Designing an antibody Fv against a DUF3253 domain-containing protein from Ruficoccus

Target sequence: MDEAKMRRVIFGVTRERGESGTACPSDAARKISPYKWRALMPQIIGAARRMAADGEIVMVQNGQPVDPATAKGAFRLRLPPGKF

Starting antibody: VH: DVQLQESGPSLVKPSQTLSLTCSVTGDSISIRAWSWIRKFPGNRLEYMGYVDYDGDKYYNPSLKSRISITRDTSKNQYYLDLNSVTTEDTATYYCANNGFQYWGQGTLVTVSA VL: DIVLTQSPATLSVTPGNSVSLSCRASQSVEYYLHWYQQKSHESPRLLIKYTSILESGIPSRFRGRGRGTRFRLSINSVETEDFGMYFCQQYYSGPATFGGGTKLEIK

Backbone model:
């Protein structure tokens, strides 16, 4: 899957949640492939972690920003505050 | 590895437009949002604005209509235009990704008659 | 705009000793406070993101803490390569803004 496309879709679904909302990585996968989105999840999760490492998006757990390199388990995504 | 390099004139006269180029290597500019930051004499840093994945632009209100940030994905470059400069715009200008992990080396632009 | 006030303006230290730098925000930035190092003739270098998360490749002697309006950067056992300028930066509300910096210099 094209990295630029994954990043655009991840950013897009996150932006749709607004500045105070969050999105799940599966929201991006479903937008790319509604019927086979589970197969895309490893790629989408990987792209989301790379975006968070680059500071383009915020990876959150329990309402707090977490380190994309070390955090384990399910996470949500939000825009960095102030980007509107 | 992502690398950024600023280029452009080092001297600009008052009332003219300051124009800078950021050349990006190691990755396509289409996968990140890209920003301009400047550092004034006396070590004050100012965030100027950015261009996002879709080419949308977001500018610091302090610069209002003087600033324009554009990009050319075919050249893997993005640009700063700052209109109607004064001596107060003398600064070192940096390009960076909008998460501020990757920075160019900076270029000093002096605005002087 | 959110104003970040850093103190002290200059901090002199003998290598091997520890220091703590302060950043105060004019309104809450929650955890969205980041720290940068800038040495002479170099670009800023991201040290700590989101108050306390160490950027990849940054030595563990750097540590950030805080929340809301009060933040600190600690450097345990300062090394000669640590001398330079340190800036805090918020990216919480409005345009991103930077503090005025703390100069860390050899005593």
């Amino acid at each position: 899957m094209d990295e630029a496309k994954m990043r655009r879709v991840i950013f897009g679904v996150t932006r749709e949640r607004g500045e105070s909302g969050t999105a799940c990585p599966s929201d991006a996968a479903r937008k790319i492939s509604p019927y086979k989105w589970r197969a895309l999840m490893p790629q989408i999760i990987g792209a989301a972690r790379r975006m968070a490492a680059d500071g383009e998006i915020v990876m959150v757990q329990n309402g707090q920003p977490v380190d994309p390199a070390t955090a384990k388990g399910a996470f949500r995504l939000r825009l960095p505050p102030g980007k509107f | 590895d992502v690398q950024l390099q600023e280029s452009g004139p080092s001297l600009v006269k008052p009332s003219q437009t300051l124009s800078l180029t950021c050349s990006v290597t190691g990755d396509s500019i289409s996968i990140r949002a890209w920003s301009w930051i400047r550092k004034f004499p006396g070590n004050r840093l100012e965030y100027m604005g950015y261009v996002d994945y879709d080419g949308d632009k977001y500018y610091n209100p302090s610069l209002k209509s003087r600033i324009s940030i554009t990009r050319d994905t075919s050249k893997n470059q993005y640009y700063l235009d700052l209109n109607s400069v004064t001596t107060e715009d003398t600064a070192t200008y940096y390009c960076a990704n909008n998460g501020f992990q990757y920075w160019g080396q900076g270029t000093l632009v002096t605005v002087s008659a | 705009d959110i104003v970040l006030t850093q103190s002290p303006a200059t901090l002199s230290v003998t290598p091997g000793n520890s220091v703590s730098l302060s950043c105060r925000a004019s309104q809450s930035v929650e955890y969205y406070l980041h720290w940068y190092q800038q040495k002479s003739h170099e670009s800023p270098r991201l040290l700590i993101k989101y108050t306390s998360i160490l950027e990849s490749g940054i030595p563990s002697r750097f540590r950030g803490r805080g929340r809301g309006t009060r933040f600190r950067l600690s450097i345990n056992s300062v090394e000669t390569e640590d001398f330079g300028m340190y800036f805090c930066q918020q990216y919480y509300s409005g345009p991103a803004t930077f503090g005025g910096g703390t100069k860390l210099e050899i005593k």

Heavy and light chain residues carry the prefixes H: and L: and are numbered sequentially along each chain; unprefixed residues belong to the target. All structures and outcomes here are computed, and none has been confirmed by experiment.

At the start, the heavy chain faces helical residues including Arg7, Phe11 and Asp54, along with Glu56 in a loop. The light chain covers Val58 and the loop from Gln64 to Asp67, and both chains reach the tail, Pro81 to Phe84. Each mutant is compared with the parent, the best design so far.

In which direction do L:Tyr32Leu and L:Tyr92Val push binding? Prediction: sharply downward. L:Tyr32 rests on Val58 and Pro81, while L:Tyr92 touches Pro81 and shares a backbone hydrogen bond with Gly82. The mutant has no reliable pose, perhaps because smaller aliphatic groups cannot replace rings against proline.

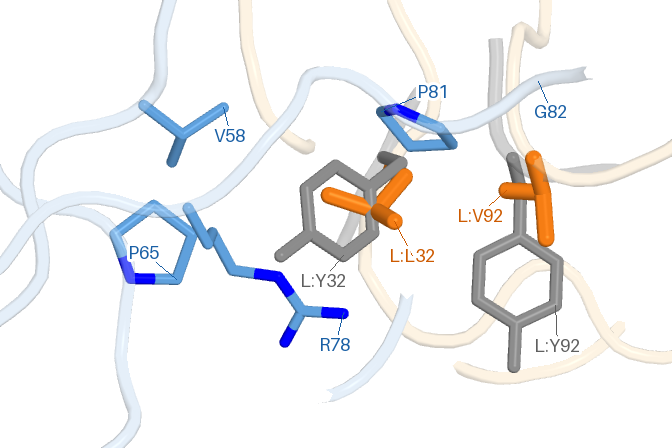
L:Tyr32Leu and L:Tyr92Val near Val58, Pro81 and Gly82, with old side chains gray, new ones orange and target residues blue. Each close-up shows one of several predicted models, with close polar atoms joined by dashes; the text counts only contacts that most of the models share.

With H:Gly99Ala and L:Tyr91Ile, does the antibody attach better? Prediction: no, less well. In the parent, the glycine grazes Asp54, Gly55 and Glu56, and the tyrosine lies against Lys83. An added methyl might crowd the backbone, but without a dependable pose the cause stays open.

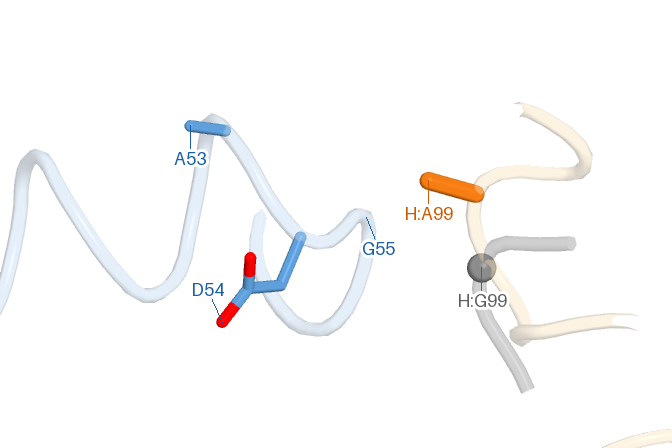
H:Gly99Ala beside Ala53, Asp54 and Gly55.

Are H:Asn98Ser and L:Tyr32Lys a help or a hindrance to binding? Prediction: neither, really. The antibody docks differently, however. L:Lys32 forms a salt bridge with Asp27, near the like-charged Arg30, and position H:98 goes from brushing Glu56 and Lys83 to brushing Pro34. The tie says little about the original site, and the parent stays.

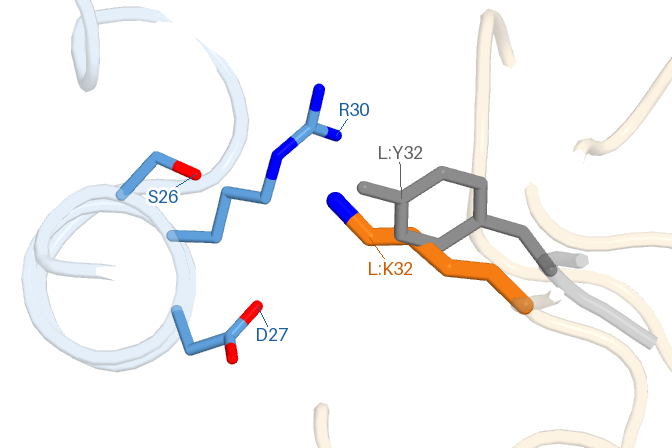
L:Tyr32Lys near Ser26, Asp27 and Arg30, with the old binder laid onto the new pose.

Do H:Asp52Glu and L:Tyr92Asp hurt binding? Prediction: yes, badly. H:Asp52 only skims Phe11 and Arg15, whereas L:Tyr92 leans on Pro81. No clear pose emerges; a carboxylate is plausibly a poor partner for nonpolar proline.

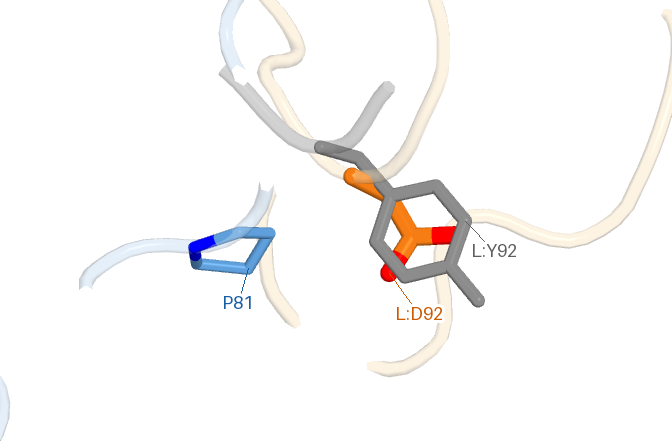
L:Tyr92Asp beside Pro81.

Where does the mutant with L:Tyr31Met and L:Tyr32Ile stand in binding? Prediction: far behind the parent. The rings that cover Gln64, Val58 and Pro81 are gone, and the complex cannot be placed with confidence. Hydrophobicity alone seems an inadequate substitute.

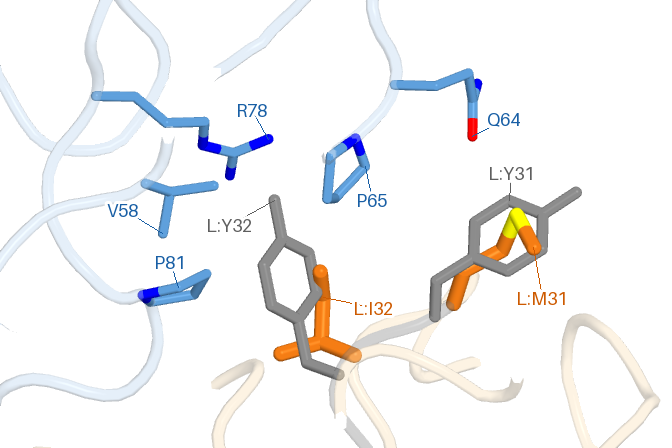
L:Tyr31Met and L:Tyr32Ile near Val58, Gln64 and Pro81.

Which way do H:Tyr50Phe and H:Tyr53Ser move binding? Prediction: downward. H:Tyr50 contacts Lys83, and H:Tyr53 spans Phe11, Met51 and Glu56. The mutant's pose is uncertain, though serine is probably too short to cover that patch.

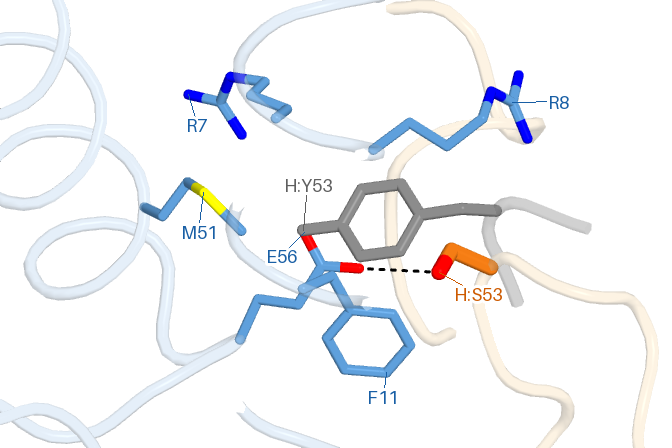
H:Tyr53Ser near Phe11, Met51 and Glu56.

After H:Asp52Trp and H:Asn98Phe, does the antibody hold on better? Prediction: yes, much better. Both old side chains hardly reach the target. Now H:Trp52 presses against Phe11, Glu56 and Phe84, and H:Phe98 against Gly55, Pro80 and Lys83, so the rings appear to fill vacant space. A hydrogen bond to the Asp54 backbone passes from H:Asn97 to H:Gly99. This mutant becomes the parent.

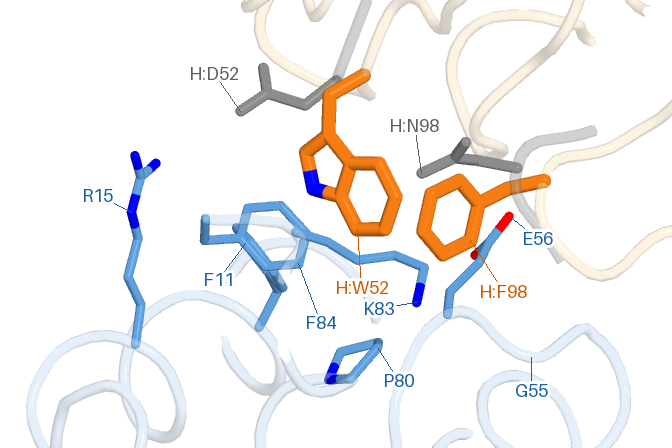
H:Asp52Trp and H:Asn98Phe among Phe11, Gly55, Glu56, Pro80, Lys83 and Phe84.

What is the verdict on H:Arg32Lys with H:Tyr53Phe? Prediction: a help to binding. Lysine keeps the salt bridge to Asp54 and adds packing against Asp54 and Glu56, though it still sits near the positive Arg7. Phenylalanine stays on Phe11 and trades Glu56 for Arg8. Either edit may supply the gain, and both are carried forward.

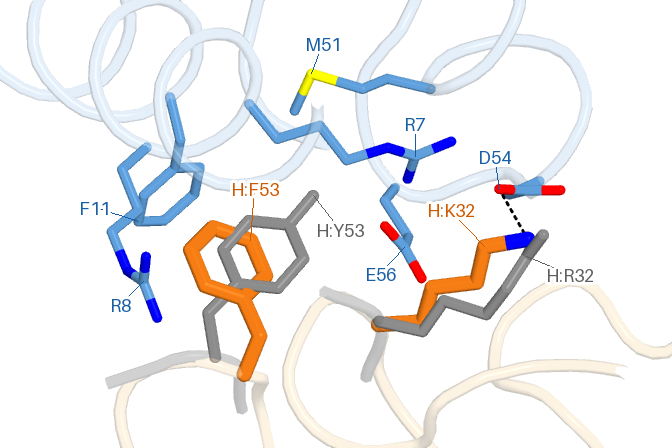
H:Arg32Lys and H:Tyr53Phe near Arg7, Arg8, Phe11, Asp54 and Glu56.

Is there a cost to H:Trp52Phe and L:Tyr50Ser? Prediction: yes, binding suffers. The smaller ring keeps Phe11 but loses Glu56 and Lys83, suggesting that tryptophan's breadth matters. L:Ser50 still touches Pro65, as the tyrosine does, but nearby L:Tyr32 slips off Val58.

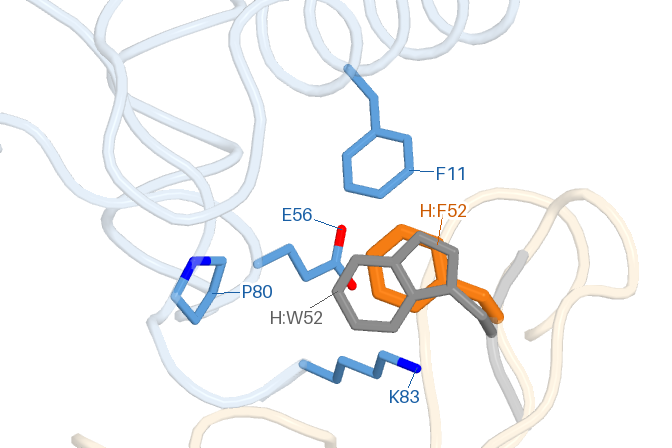
H:Trp52Phe near Phe11, Glu56 and Lys83.

How does binding with H:Tyr50Trp and L:Tyr31Phe compare with the parent's? Prediction: level. Tryptophan stays on Lys83 and reaches Phe84 but gives up a hydrogen bond to the Lys83 backbone, possibly an even trade. L:Phe31 preserves the contacts with Gln64 and Pro65. Neither edit is kept.

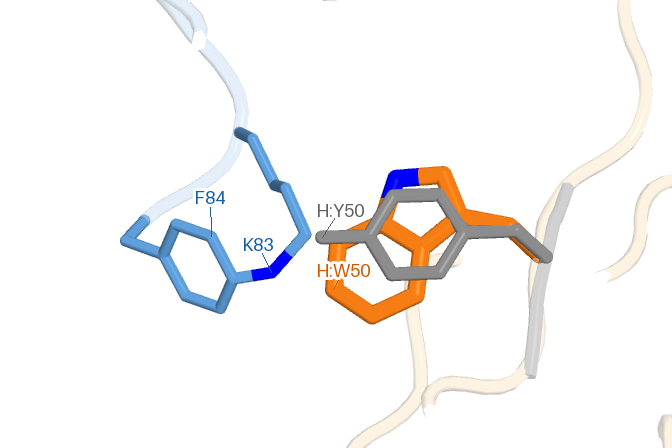
H:Tyr50Trp beside Lys83 and Phe84.

In which direction do H:Phe98Tyr and L:Tyr50Trp shift binding? Prediction: downward. H:Tyr98 retains Gly55 and Pro80 but loses Glu56; its hydroxyl may fit poorly here. L:Trp50 adds Pro68 to the existing Pro65 contact, so touching more residues does not guarantee improvement.

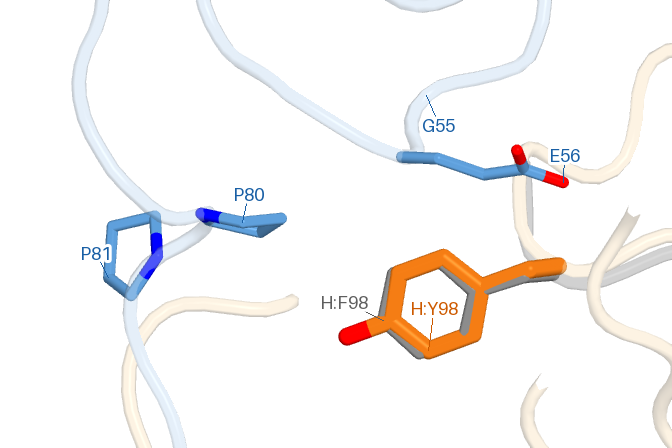
H:Phe98Tyr near Gly55, Glu56 and Pro80.

With H:Ile31Gly and L:Tyr92Ser, is the attachment any better? Prediction: no, it is weaker. Glycine gives up isoleucine's packing against Ala4 and Arg7. Serine makes a backbone hydrogen bond to Gly82 but leaves Pro81. Lost nonpolar contact at either position could explain the drop.

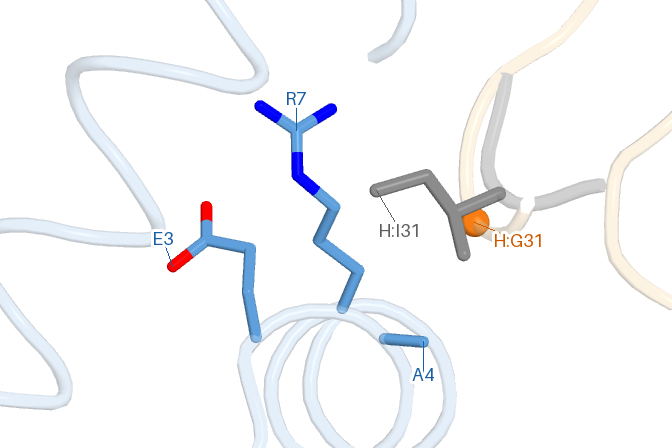
H:Ile31Gly near Glu3, Ala4 and Arg7.

Do H:Phe53Leu and L:Tyr91Phe help or hinder binding? Prediction: they hinder it. Leucine keeps Arg8 but loses Phe11, and H:Asp54 switches its salt bridge from Arg15 to Arg8. Either ring at L:91 merely grazes Pro81 and Gly82, making the lost aromatic pairing the likelier cause.

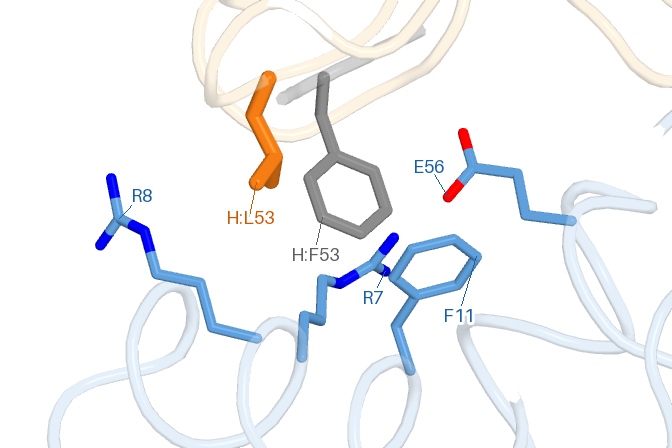
H:Phe53Leu near Arg8 and Phe11.

Does binding suffer from H:Asp56Met and L:Tyr32Trp? Prediction: no, the pair is essentially neutral. Methionine reaches Phe84, where aspartate has no steady contact. Tryptophan holds Val58 and Pro81 while exchanging Pro65 for Arg78. Losses elsewhere, including the Arg15 salt bridge, may offset the gains, and the parent stands.

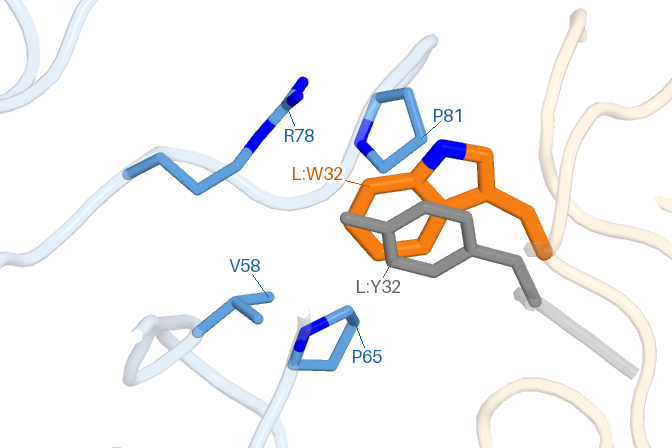
L:Tyr32Trp near Val58, Pro65, Arg78 and Pro81.

Where do H:Lys32Gln and L:Tyr31Leu leave binding? Prediction: well behind the parent. Neutral glutamine still touches Glu56 but forfeits the Asp54 salt bridge, while leucine maintains contact with Gln64 and Pro65. The bridge probably matters more than relieving repulsion from Arg7.

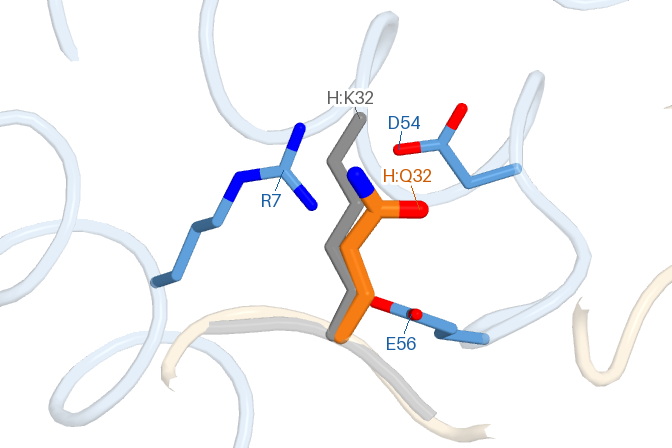
H:Lys32Gln near Arg7, Asp54 and Glu56.

Which way do H:Ala33Gly and L:Tyr91Ala push binding? Prediction: upward. Glycine loses alanine's packing on Glu56 but retains the backbone hydrogen bond, and L:91 scarcely touches the target before or after. Elsewhere, H:Asn97 regains its bond to the Asp54 backbone and H:Phe98 moves from Pro80 to Phe84, while the Arg15 salt bridge and a hydrogen bond to Ala53 disappear. Trimming may let the loops settle, though the contacts offer no clear explanation. Both edits are kept.

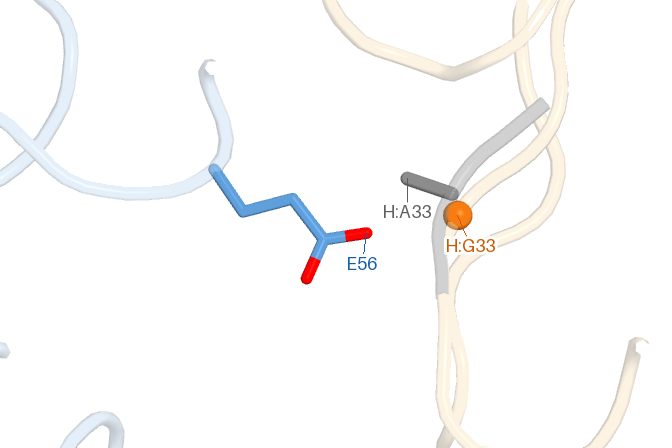
H:Ala33Gly beside Glu56.

That mutant is the best overall, with a confidently modelled interface and predicted binding far better than at the start. It carries H:Arg32Lys, H:Ala33Gly, H:Asp52Trp, H:Tyr53Phe, H:Asn98Phe and L:Tyr91Ala.

Final antibody: VH: DVQLQESGPSLVKPSQTLSLTCSVTGDSISIKGWSWIRKFPGNRLEYMGYVWFDGDKYYNPSLKSRISITRDTSKNQYYLDLNSVTTEDTATYYCANFGFQYWGQGTLVTVSA VL: DIVLTQSPATLSVTPGNSVSLSCRASQSVEYYLHWYQQKSHESPRLLIKYTSILESGIPSRFRGRGRGTRFRLSINSVETEDFGMYFCQQAYSGPATFGGGTKLEIK

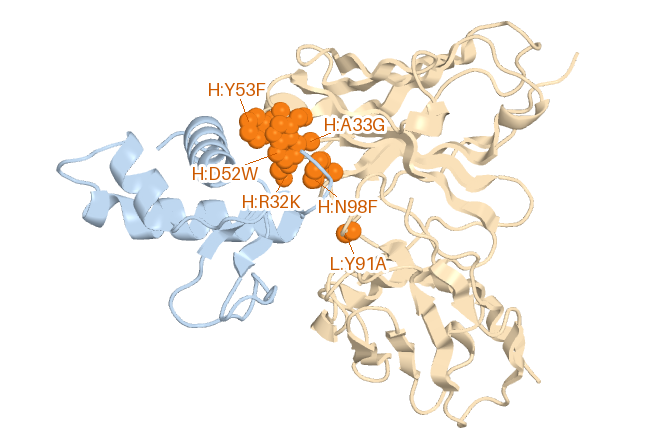
The final complex, with the target pale blue, the binder pale orange and side chains that differ from the start as orange spheres.

What does this target want? Because edits come in pairs, preferences at single positions remain inferences. The predictions favor aromatic rings around Phe11, Gly55, Glu56 and the tail: tryptophan at H:52 and phenylalanine at H:53 and H:98. They favor a positive charge at H:32 for Asp54, a hydrophobic side chain at H:31 for Ala4 and Arg7, and glycines at H:33 and H:99, whose backbones hydrogen bond to Glu56 and Asp54. Rings suit H:50, against Lys83, and L:31, L:32 and L:50, over Val58, Gln64, Pro65 and Pro81, whereas L:91 can be small.

The predictions argue against neutralizing H:32, shrinking the rings at H:52 or H:53, adding a hydroxyl at H:98, placing aliphatic side chains at L:31 or L:32, and replacing L:Tyr92 with a small or acidic residue.